Scientist: An aspartate sits on a loop beside a patch of hydrophobic side chains in this target, 5-formyltetrahydrofolate cyclo-ligase from Alphaproteobacteria. What does an 80-residue minibinder need to bind there?

The target's sequence is: MRTRRRSCDPGVGVRLAGHVLSAGLIAPGAVIGGFWPLTDEIDVRPLLLALVGRGHRVGLPATPPRGAGLSFRRWQPGATLTPGRFGTVEPVGPAIVPTLLLVPLLAFDRWGHRLGYGGGYYDRTLAALPAFTIGCGFALQEVDRVPTETHDHRLNAVATEMAAFVVE

The starting binder's sequence is: MKRKMTEQDKEDLRLFLSLLVNYASDSNAKKMIEVVMQKFKDILKEDIKEVVDEFEETLTEEELERRKEEIDEFLEYDNQ

Here is the predicted structure of the unmutated complex.
Amino acid sequence: MRTRRRSCDPGVGVRLAGHVLSAGLIAPGAVIGGFWPLTDEIDVRPLLLALVGRGHRVGLPATPPRGAGLSFRRWQPGATLTPGRFGTVEPVGPAIVPTLLLVPLLAFDRWGHRLGYGGGYYDRTLAALPAFTIGCGFALQEVDRVPTETHDHRLNAVATEMAAFVVE
Amino acid sequence: MKRKMTEQDKEDLRLFLSLLVNYASDSNAKKMIEVVMQKFKDILKEDIKEVVDEFEETLTEEELERRKEEIDEFLEYDNQ
């Protein structure tokens, strides 16, 4: 596979983390379901590190069976991650149940609709697990309107390298 | 009225194209094109085509074929 242009910049992830923390989006005691960024996703790892450093348990999604929602396993900095499906990573810690999810996306709009990758994993997760959701992306991924389906879950908040805010 | 693409616009478009090719499912690829067309509607199509042509040179034949319909649809928006 040929190398493609990538927009990953470690500085953007640090700025996203700062915006999330300054906006007060992380409830005390929240259990965090994060994600390990794919090459072209915004890098949430600075936020994951900051949240662990503040005493939150942080998990990463385990590879789910087809059609299932995600399950999360605890992650700590420096932990070994094994390869998962589709370029993802597999955490090896004990299971945790998040109260807050960091949600990757292709696009989002100002109403908190998100365009996901198409597997439905986060929508199925949210159907079974009430959690506060923060959509995480680059500011450029904001679009005027995301085409929506009846069963799509709206994000509670959005965070980018430019801002973090609760969706009305 | 259309405007010239800035360097930031070029980087933004490259990210959307990469997300389209690498991560979108077939059903969400078409939705992605709808939103990208709206995001770049005010930019000169010549500038957009230049970025798309350069991006396509980075793809394998399989990658290009998988998303060729969506990329062509995006480029053809201005041909009518």

Colleague: Every structure and binding outcome here is a computational prediction, not a measurement. Each variant is built on, and compared with, the best design so far, which we call the template. All swaps are in the binder.

Scientist: Is predicted binding better after the loop swaps A24L and T60Y, or not?

Colleague: It's far worse. In the template, A24 just grazes the target's L106 and Y117, and T60 has no stable contact. The variant cannot be placed reliably on the target, so there are no new contacts to show which swap is responsible.

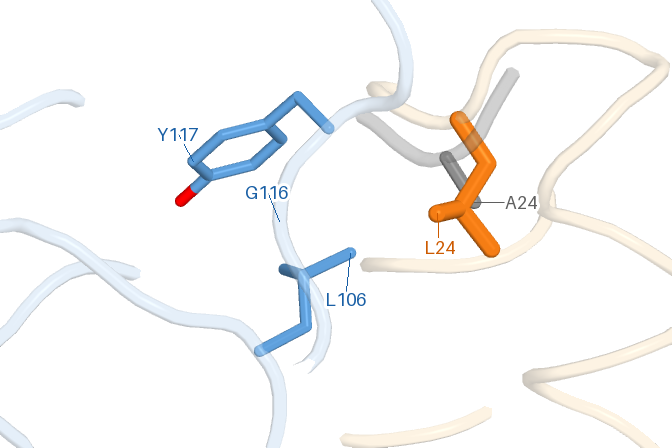
A24L is shown near target L106, G116 and Y117, with the old side chain gray, the new one orange and target residues blue. In every panel, a dashed line is a polar contact in that particular model; the text follows the consensus of the predictions, so the two can differ.

Scientist: What do L15Y in helix 1 and K39P in helix 2 do to binding?

Colleague: They are predicted to weaken it. Y15 keeps leucine's contacts with target D40, F138 and L140, adding hydrogen bonds to Q141 and the D40 backbone. P39 loses lysine's hydrogen bonds to the target backbone at L140 and E142, although binder Q38 gains one at target D144. Proline also disrupts helices, so it is the likelier cause.

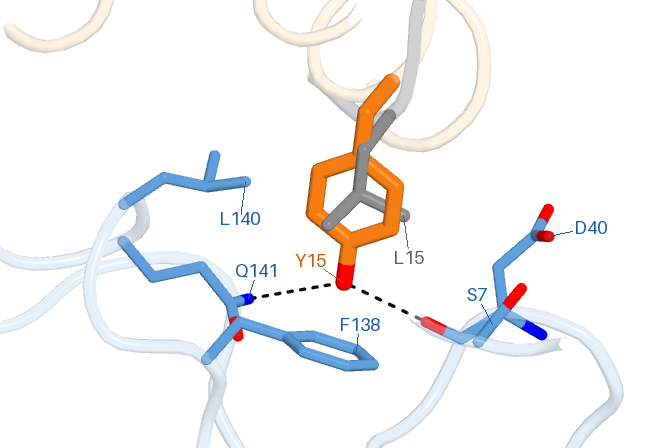
L15Y is shown with target D40, F138, L140 and Q141.

Scientist: Do S25N, in the loop after helix 1, and M32V, in helix 2, give better affinity than the template has?

Colleague: No, poorer predicted affinity. N25 still hydrogen-bonds to target Y117, but serine's backbone-to-backbone bond with it is gone. The shorter V32 hardly reaches target L106 and L115, where methionine rests, and binder N28 loses its packing against target L115 and Y117. Either swap could contribute.

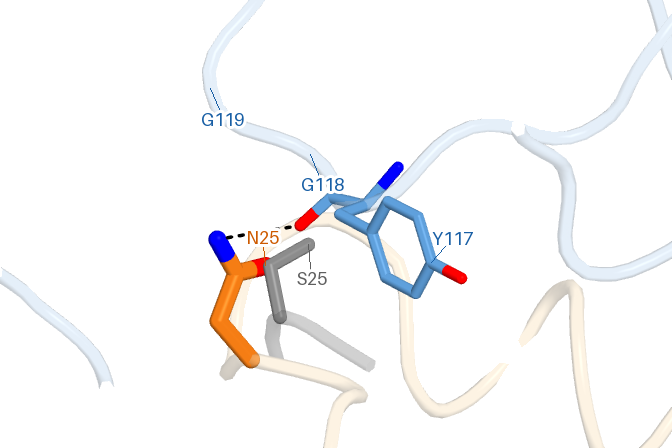
S25N is shown with target Y117, G118 and G119.

Scientist: Suppose M32V comes with L15M instead. Does that make a poorer binder?

Colleague: No, it is predicted to be about as good as before. M15 keeps target F138 and L140 and trades D40 for R6. V32 again loses most of its contact, which suggests that S25N is the costlier swap in the previous variant. The template stays.

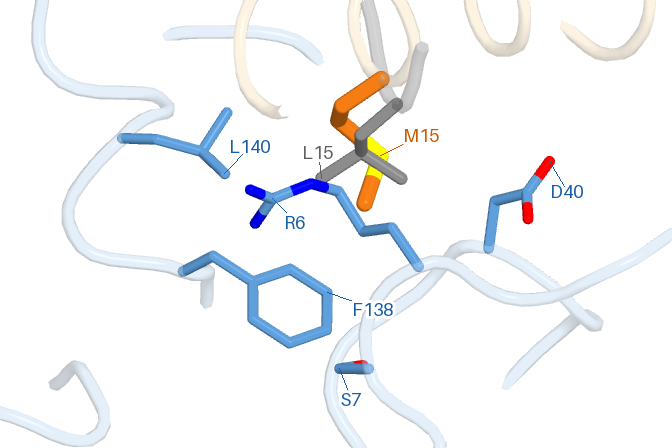
L15M is shown with target R6, D40, F138 and L140.

Scientist: Is the variant with R14Q and F16Y, both in helix 1, a weaker or stronger partner?

Colleague: Weaker, the prediction says. Position 14 has no lasting target contact either way. F16 lies against target L140 and Q141, while Y16 keeps L140 and hydrogen-bonds to its backbone but loses Q141. An added hydrogen bond need not help, perhaps because a hydroxyl must shed water to make it.

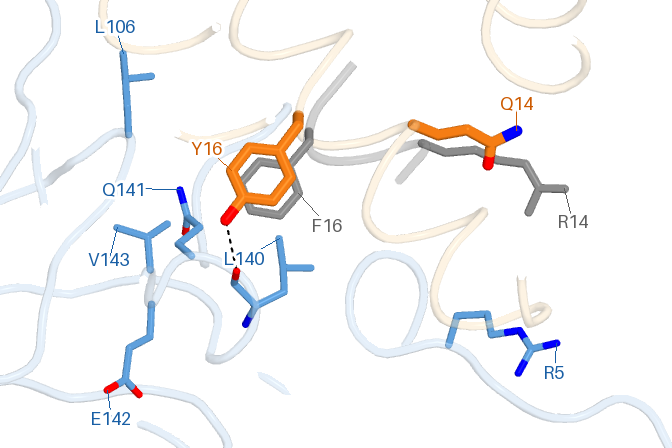
F16Y and R14Q are shown with target R5, L106, L140 and Q141.

Scientist: Give me a verdict on T58Q in helix 3: tighter, looser or the same?

Colleague: The same, as modelled. Neither threonine nor glutamine engages the target consistently, and the swap is not kept.

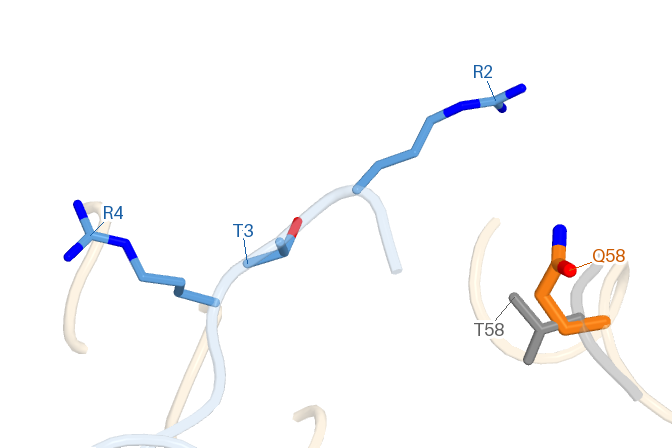
T58Q is shown with target R2, T3 and R4.

Scientist: Is binding better after R14F in helix 1 and E57F in helix 3?

Colleague: No, predicted binding is unchanged, and so is the template. Neither position holds a target contact before or after, so the added rings appear to have nothing to grip.

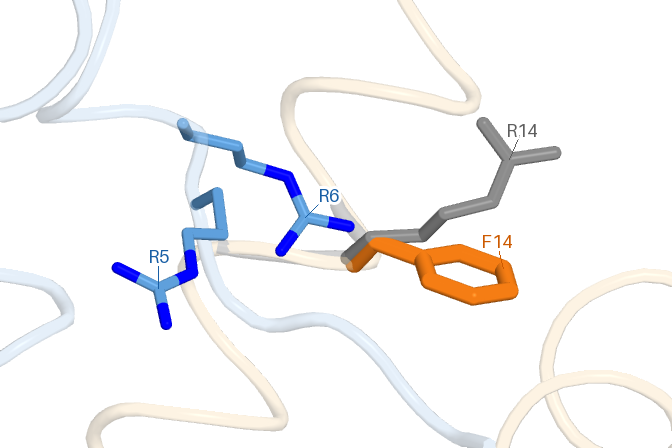
R14F is shown with target R5 and R6.

Scientist: What does F16Y do when paired with the loop swap S25R?

Colleague: The pair weakens predicted binding. Y16 again trades target Q141 for a bond to the L140 backbone. R25 keeps the backbone pairing with target Y117 and lies along Y117, G118 and G119, but loses serine's additional hydrogen bond to that backbone. F16Y recurs in poorer variants, making it a suspect, though it is not isolated.

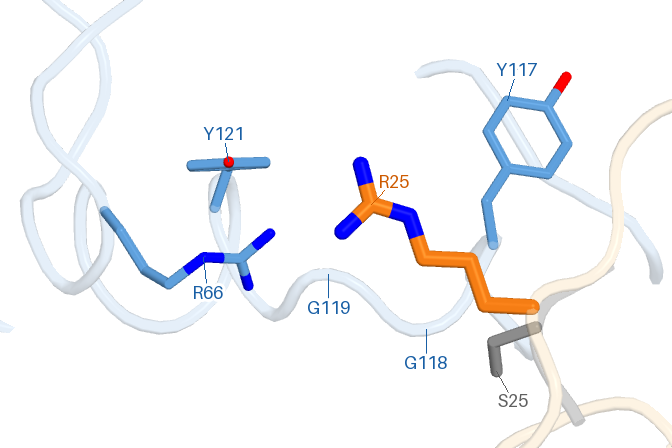
S25R is shown with target Y117, G118, G119 and Y121.

Scientist: Does A24M alone give better affinity than the template has?

Colleague: No, far poorer computed affinity. Alanine only brushes target L106 and Y117, whereas methionine presses against L106. That contact doesn't explain the loss, but together with the A24L variant, the result suggests this loop position has little room for a larger side chain.

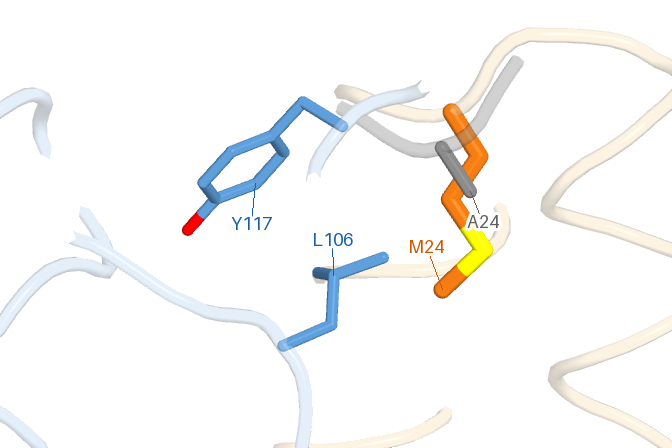
A24M is shown with target L106 and Y117.

Scientist: Suppose R14E and M32V are present. Does the binder get poorer?

Colleague: No, it is expected to bind about as well. Position 14 still has no regular partner, V32 again pulls back from target L106 and L115, and binder T58 picks up target R2. Methionine's reach at 32 looks dispensable, but neither swap is carried forward.

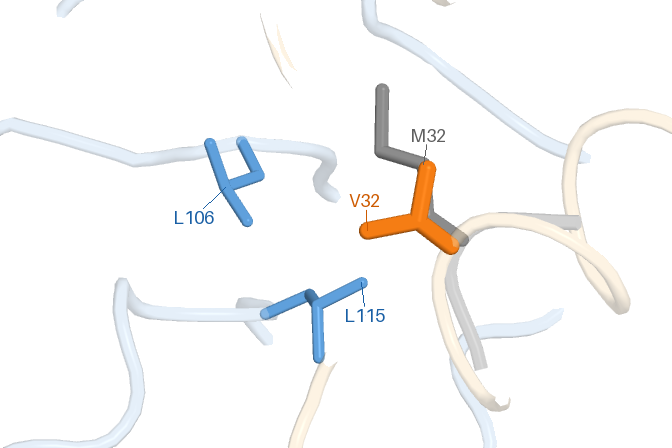
M32V is shown with target L106 and L115.

Scientist: Is the variant with K39I in helix 2 and T58L in helix 3 a weaker or stronger partner?

Colleague: Far weaker, by prediction. It has no trustworthy bound arrangement, so I can only infer why. T58 has no stable target contact and tolerates glutamine, whereas K39 bonds to the target backbone at L140 and E142. Isoleucine, like proline, lacks an amino group to offer those carbonyls.

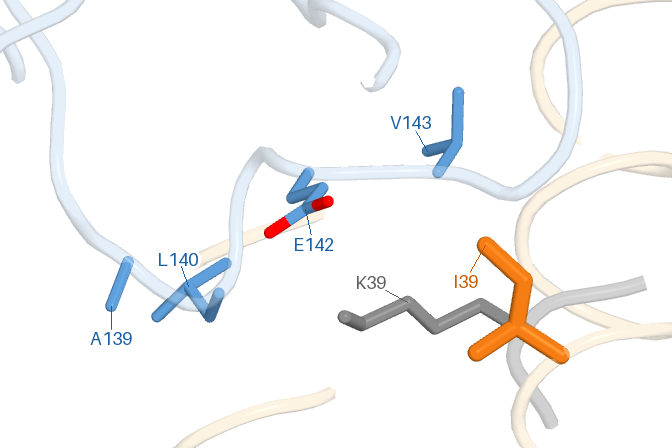
K39I is shown with target A139, L140, E142 and V143, with the variant laid onto the template's pose.

Scientist: What's the verdict on S18R in helix 1 with N28T in helix 2: tighter, looser or the same?

Colleague: Tighter in the prediction, so this becomes the template. Serine's hydrogen bond to target D40 gives way to a salt bridge and packing from arginine, despite the like charge of target R5 nearby. T28 keeps target L115, with its hydrogen bond moving from the backbone of G116 to that of G118. Binder Y23 also gains a bond to the target's D40 side chain. Better pairing with that aspartate may be the reason, but the swaps share the credit.

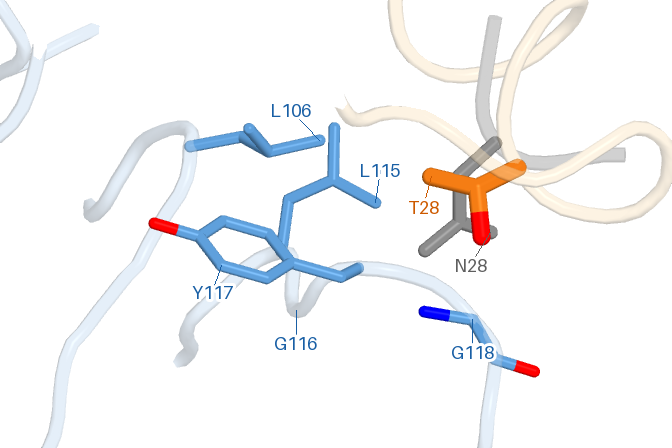
N28T is shown with target L115, G116, Y117 and G118.

Scientist: Is binding better after L15F in helix 1 and the loop swap D42G, or not?

Colleague: Better, yes, as computed, and both join the template. F15 keeps leucine's contacts with target D40, F138 and L140 and reaches Q141 too, though binder R18 loses its packing against D40. Position 42 makes no persistent contact either way. The ring plausibly fills this patch better, but glycine could also help by relaxing its loop.

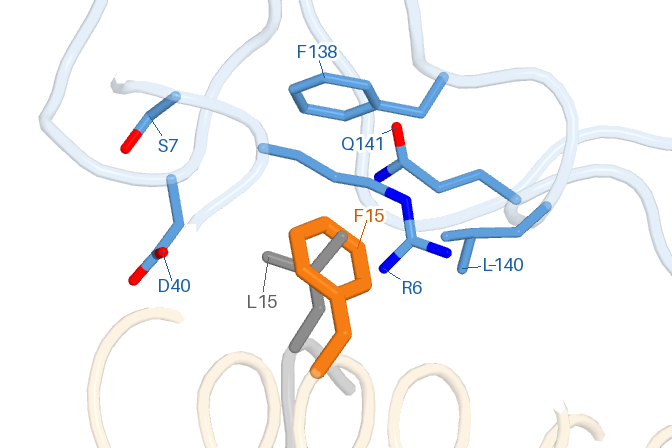
L15F is shown with target D40, F138, L140 and Q141.

Scientist: What does K31H in helix 2 do to binding?

Colleague: Nothing notable; modelled binding holds steady. Both side chains lie against target L115, P147 and E149, and histidine replaces the salt bridge to E149 with a hydrogen bond. A full positive charge seems unnecessary here, though the template keeps lysine.

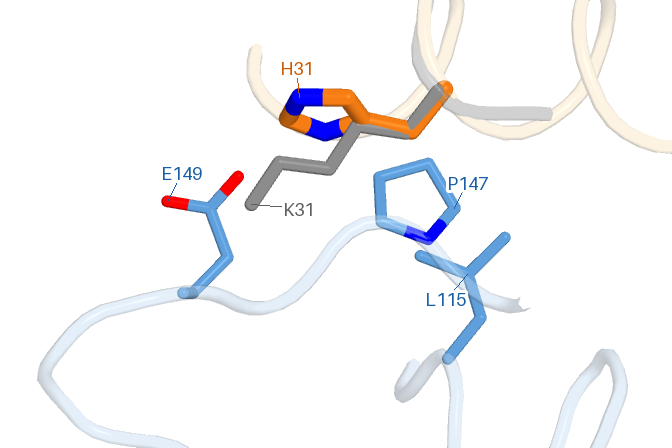
K31H is shown with target L115, P147 and E149.

Scientist: Do E11T and L19K, both in helix 1, give better affinity than the template has?

Colleague: No, poorer predicted affinity. T11 loses only a glancing contact with target R6. K19 keeps leucine's contact with target L106 and bonds to the D40 backbone, but binder F15, R18 and Y23 each lose an interaction with D40, including the salt bridge. The lysine seems to displace that aspartate's existing partners.

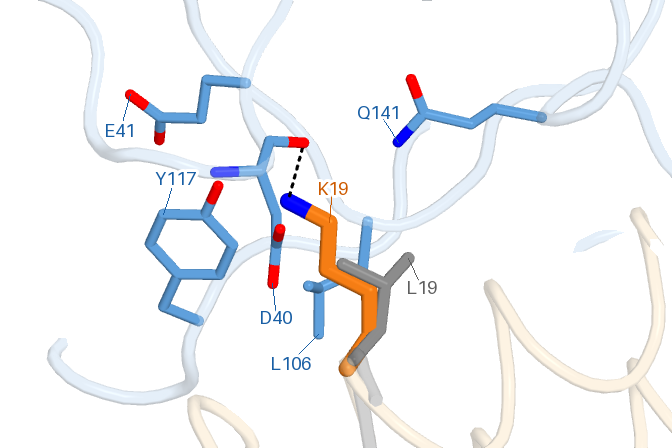
L19K is shown with target D40, E41, L106 and Y117.

Scientist: Suppose helix 2 carries V36M. Is that a poorer binder?

Colleague: No, it is predicted to be a better one, and it becomes the template. Neither side chain is in sustained contact with the target. Elsewhere, binder V35 gains target A107, while binder D12 loses target L140. Methionine may adjust how the helices sit together, but the contacts don't clearly explain the gain.

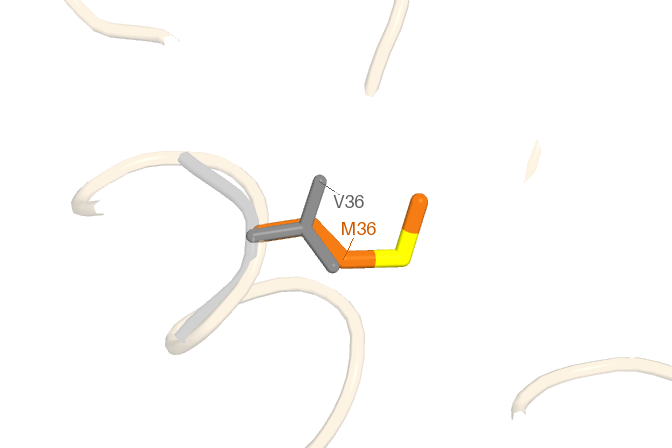
V36M is shown with no target residue close enough to draw.

Scientist: Is the variant with F16N and Y23W, both in helix 1, a weaker or stronger partner?

Colleague: Weaker, it appears from the prediction. N16 gives up phenylalanine's contact with target L140, and binder K39 stops leaning on that leucine too. W23 keeps tyrosine's contacts with target L38, D40 and Y117 and a bond to the D40 side chain, but loses the bond to its backbone. Either loss could matter.

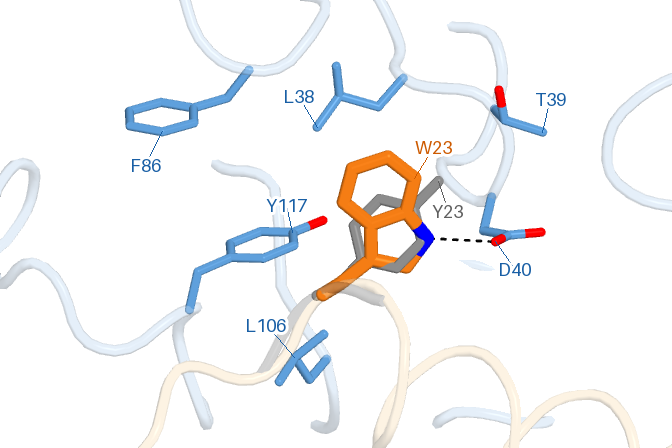
Y23W is shown with target L38, T39, D40 and Y117.

Scientist: And the verdict on Y23M in helix 1 with K31L in helix 2?

Colleague: Far looser, as modelled. M23 touches target L106 but abandons L38, D40 and Y117. L31 keeps target L115 and P147 but loses E149. Binder S25 and T28 also lose the hydrogen bonds they make to the target's Y117 backbone in the template. The swaps aren't separated, but both remove polar groups that may steady the binder's intervening loop.

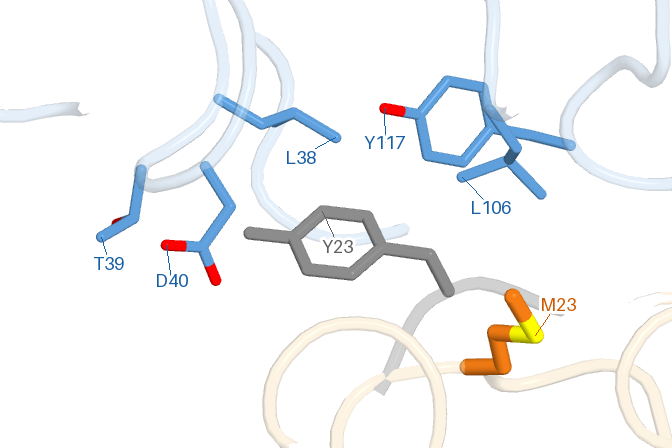
Y23M is shown with target L38, D40, L106 and Y117.

Scientist: Which design comes out best overall?

Colleague: The one carrying L15F, S18R, N28T, V36M and D42G. Its predicted binding is far better than the start's, and its interface is modelled with confidence.

Its sequence is: MKRKMTEQDKEDLRFFLRLLVNYASDSTAKKMIEVMMQKFKGILKEDIKEVVDEFEETLTEEELERRKEEIDEFLEYDNQ

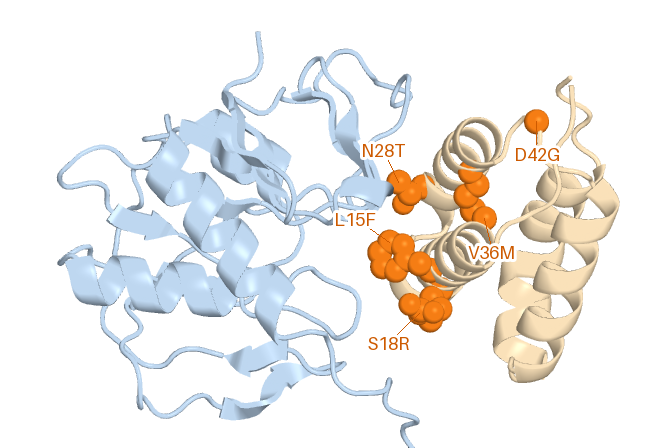
The whole final complex is shown with the target pale blue, the binder pale orange and side chains that differ from the start as orange spheres.

Scientist: So what does this target want from a binder?

Colleague: On helix 1, the predictions favor surrounding the target's D40 with arginine at 18 for a salt bridge and tyrosine at 23 for hydrogen bonds. They favor hydrophobic side chains alongside: phenylalanines at 15 and 16 against target L140, and leucine at 19 against target L106. In the loop, they favor a small residue at 24 and serine at 25, bonded to the target's Y117 backbone.

On helix 2, the favored design has threonine at 28 against target L115 and Y117, a polar partner at 31 for target E149, valine at 35 against target A107 and V143, and lysine at 39 for the target backbone. Methionine at 36 seems to help indirectly, while positions 14 and 32 look tolerant.

The clearest thing to avoid is bulk at 24. With less certainty, since those swaps come in pairs, the predictions also disfavor lysine at 19 and replacing the binder's F16, Y23, S25 or K39.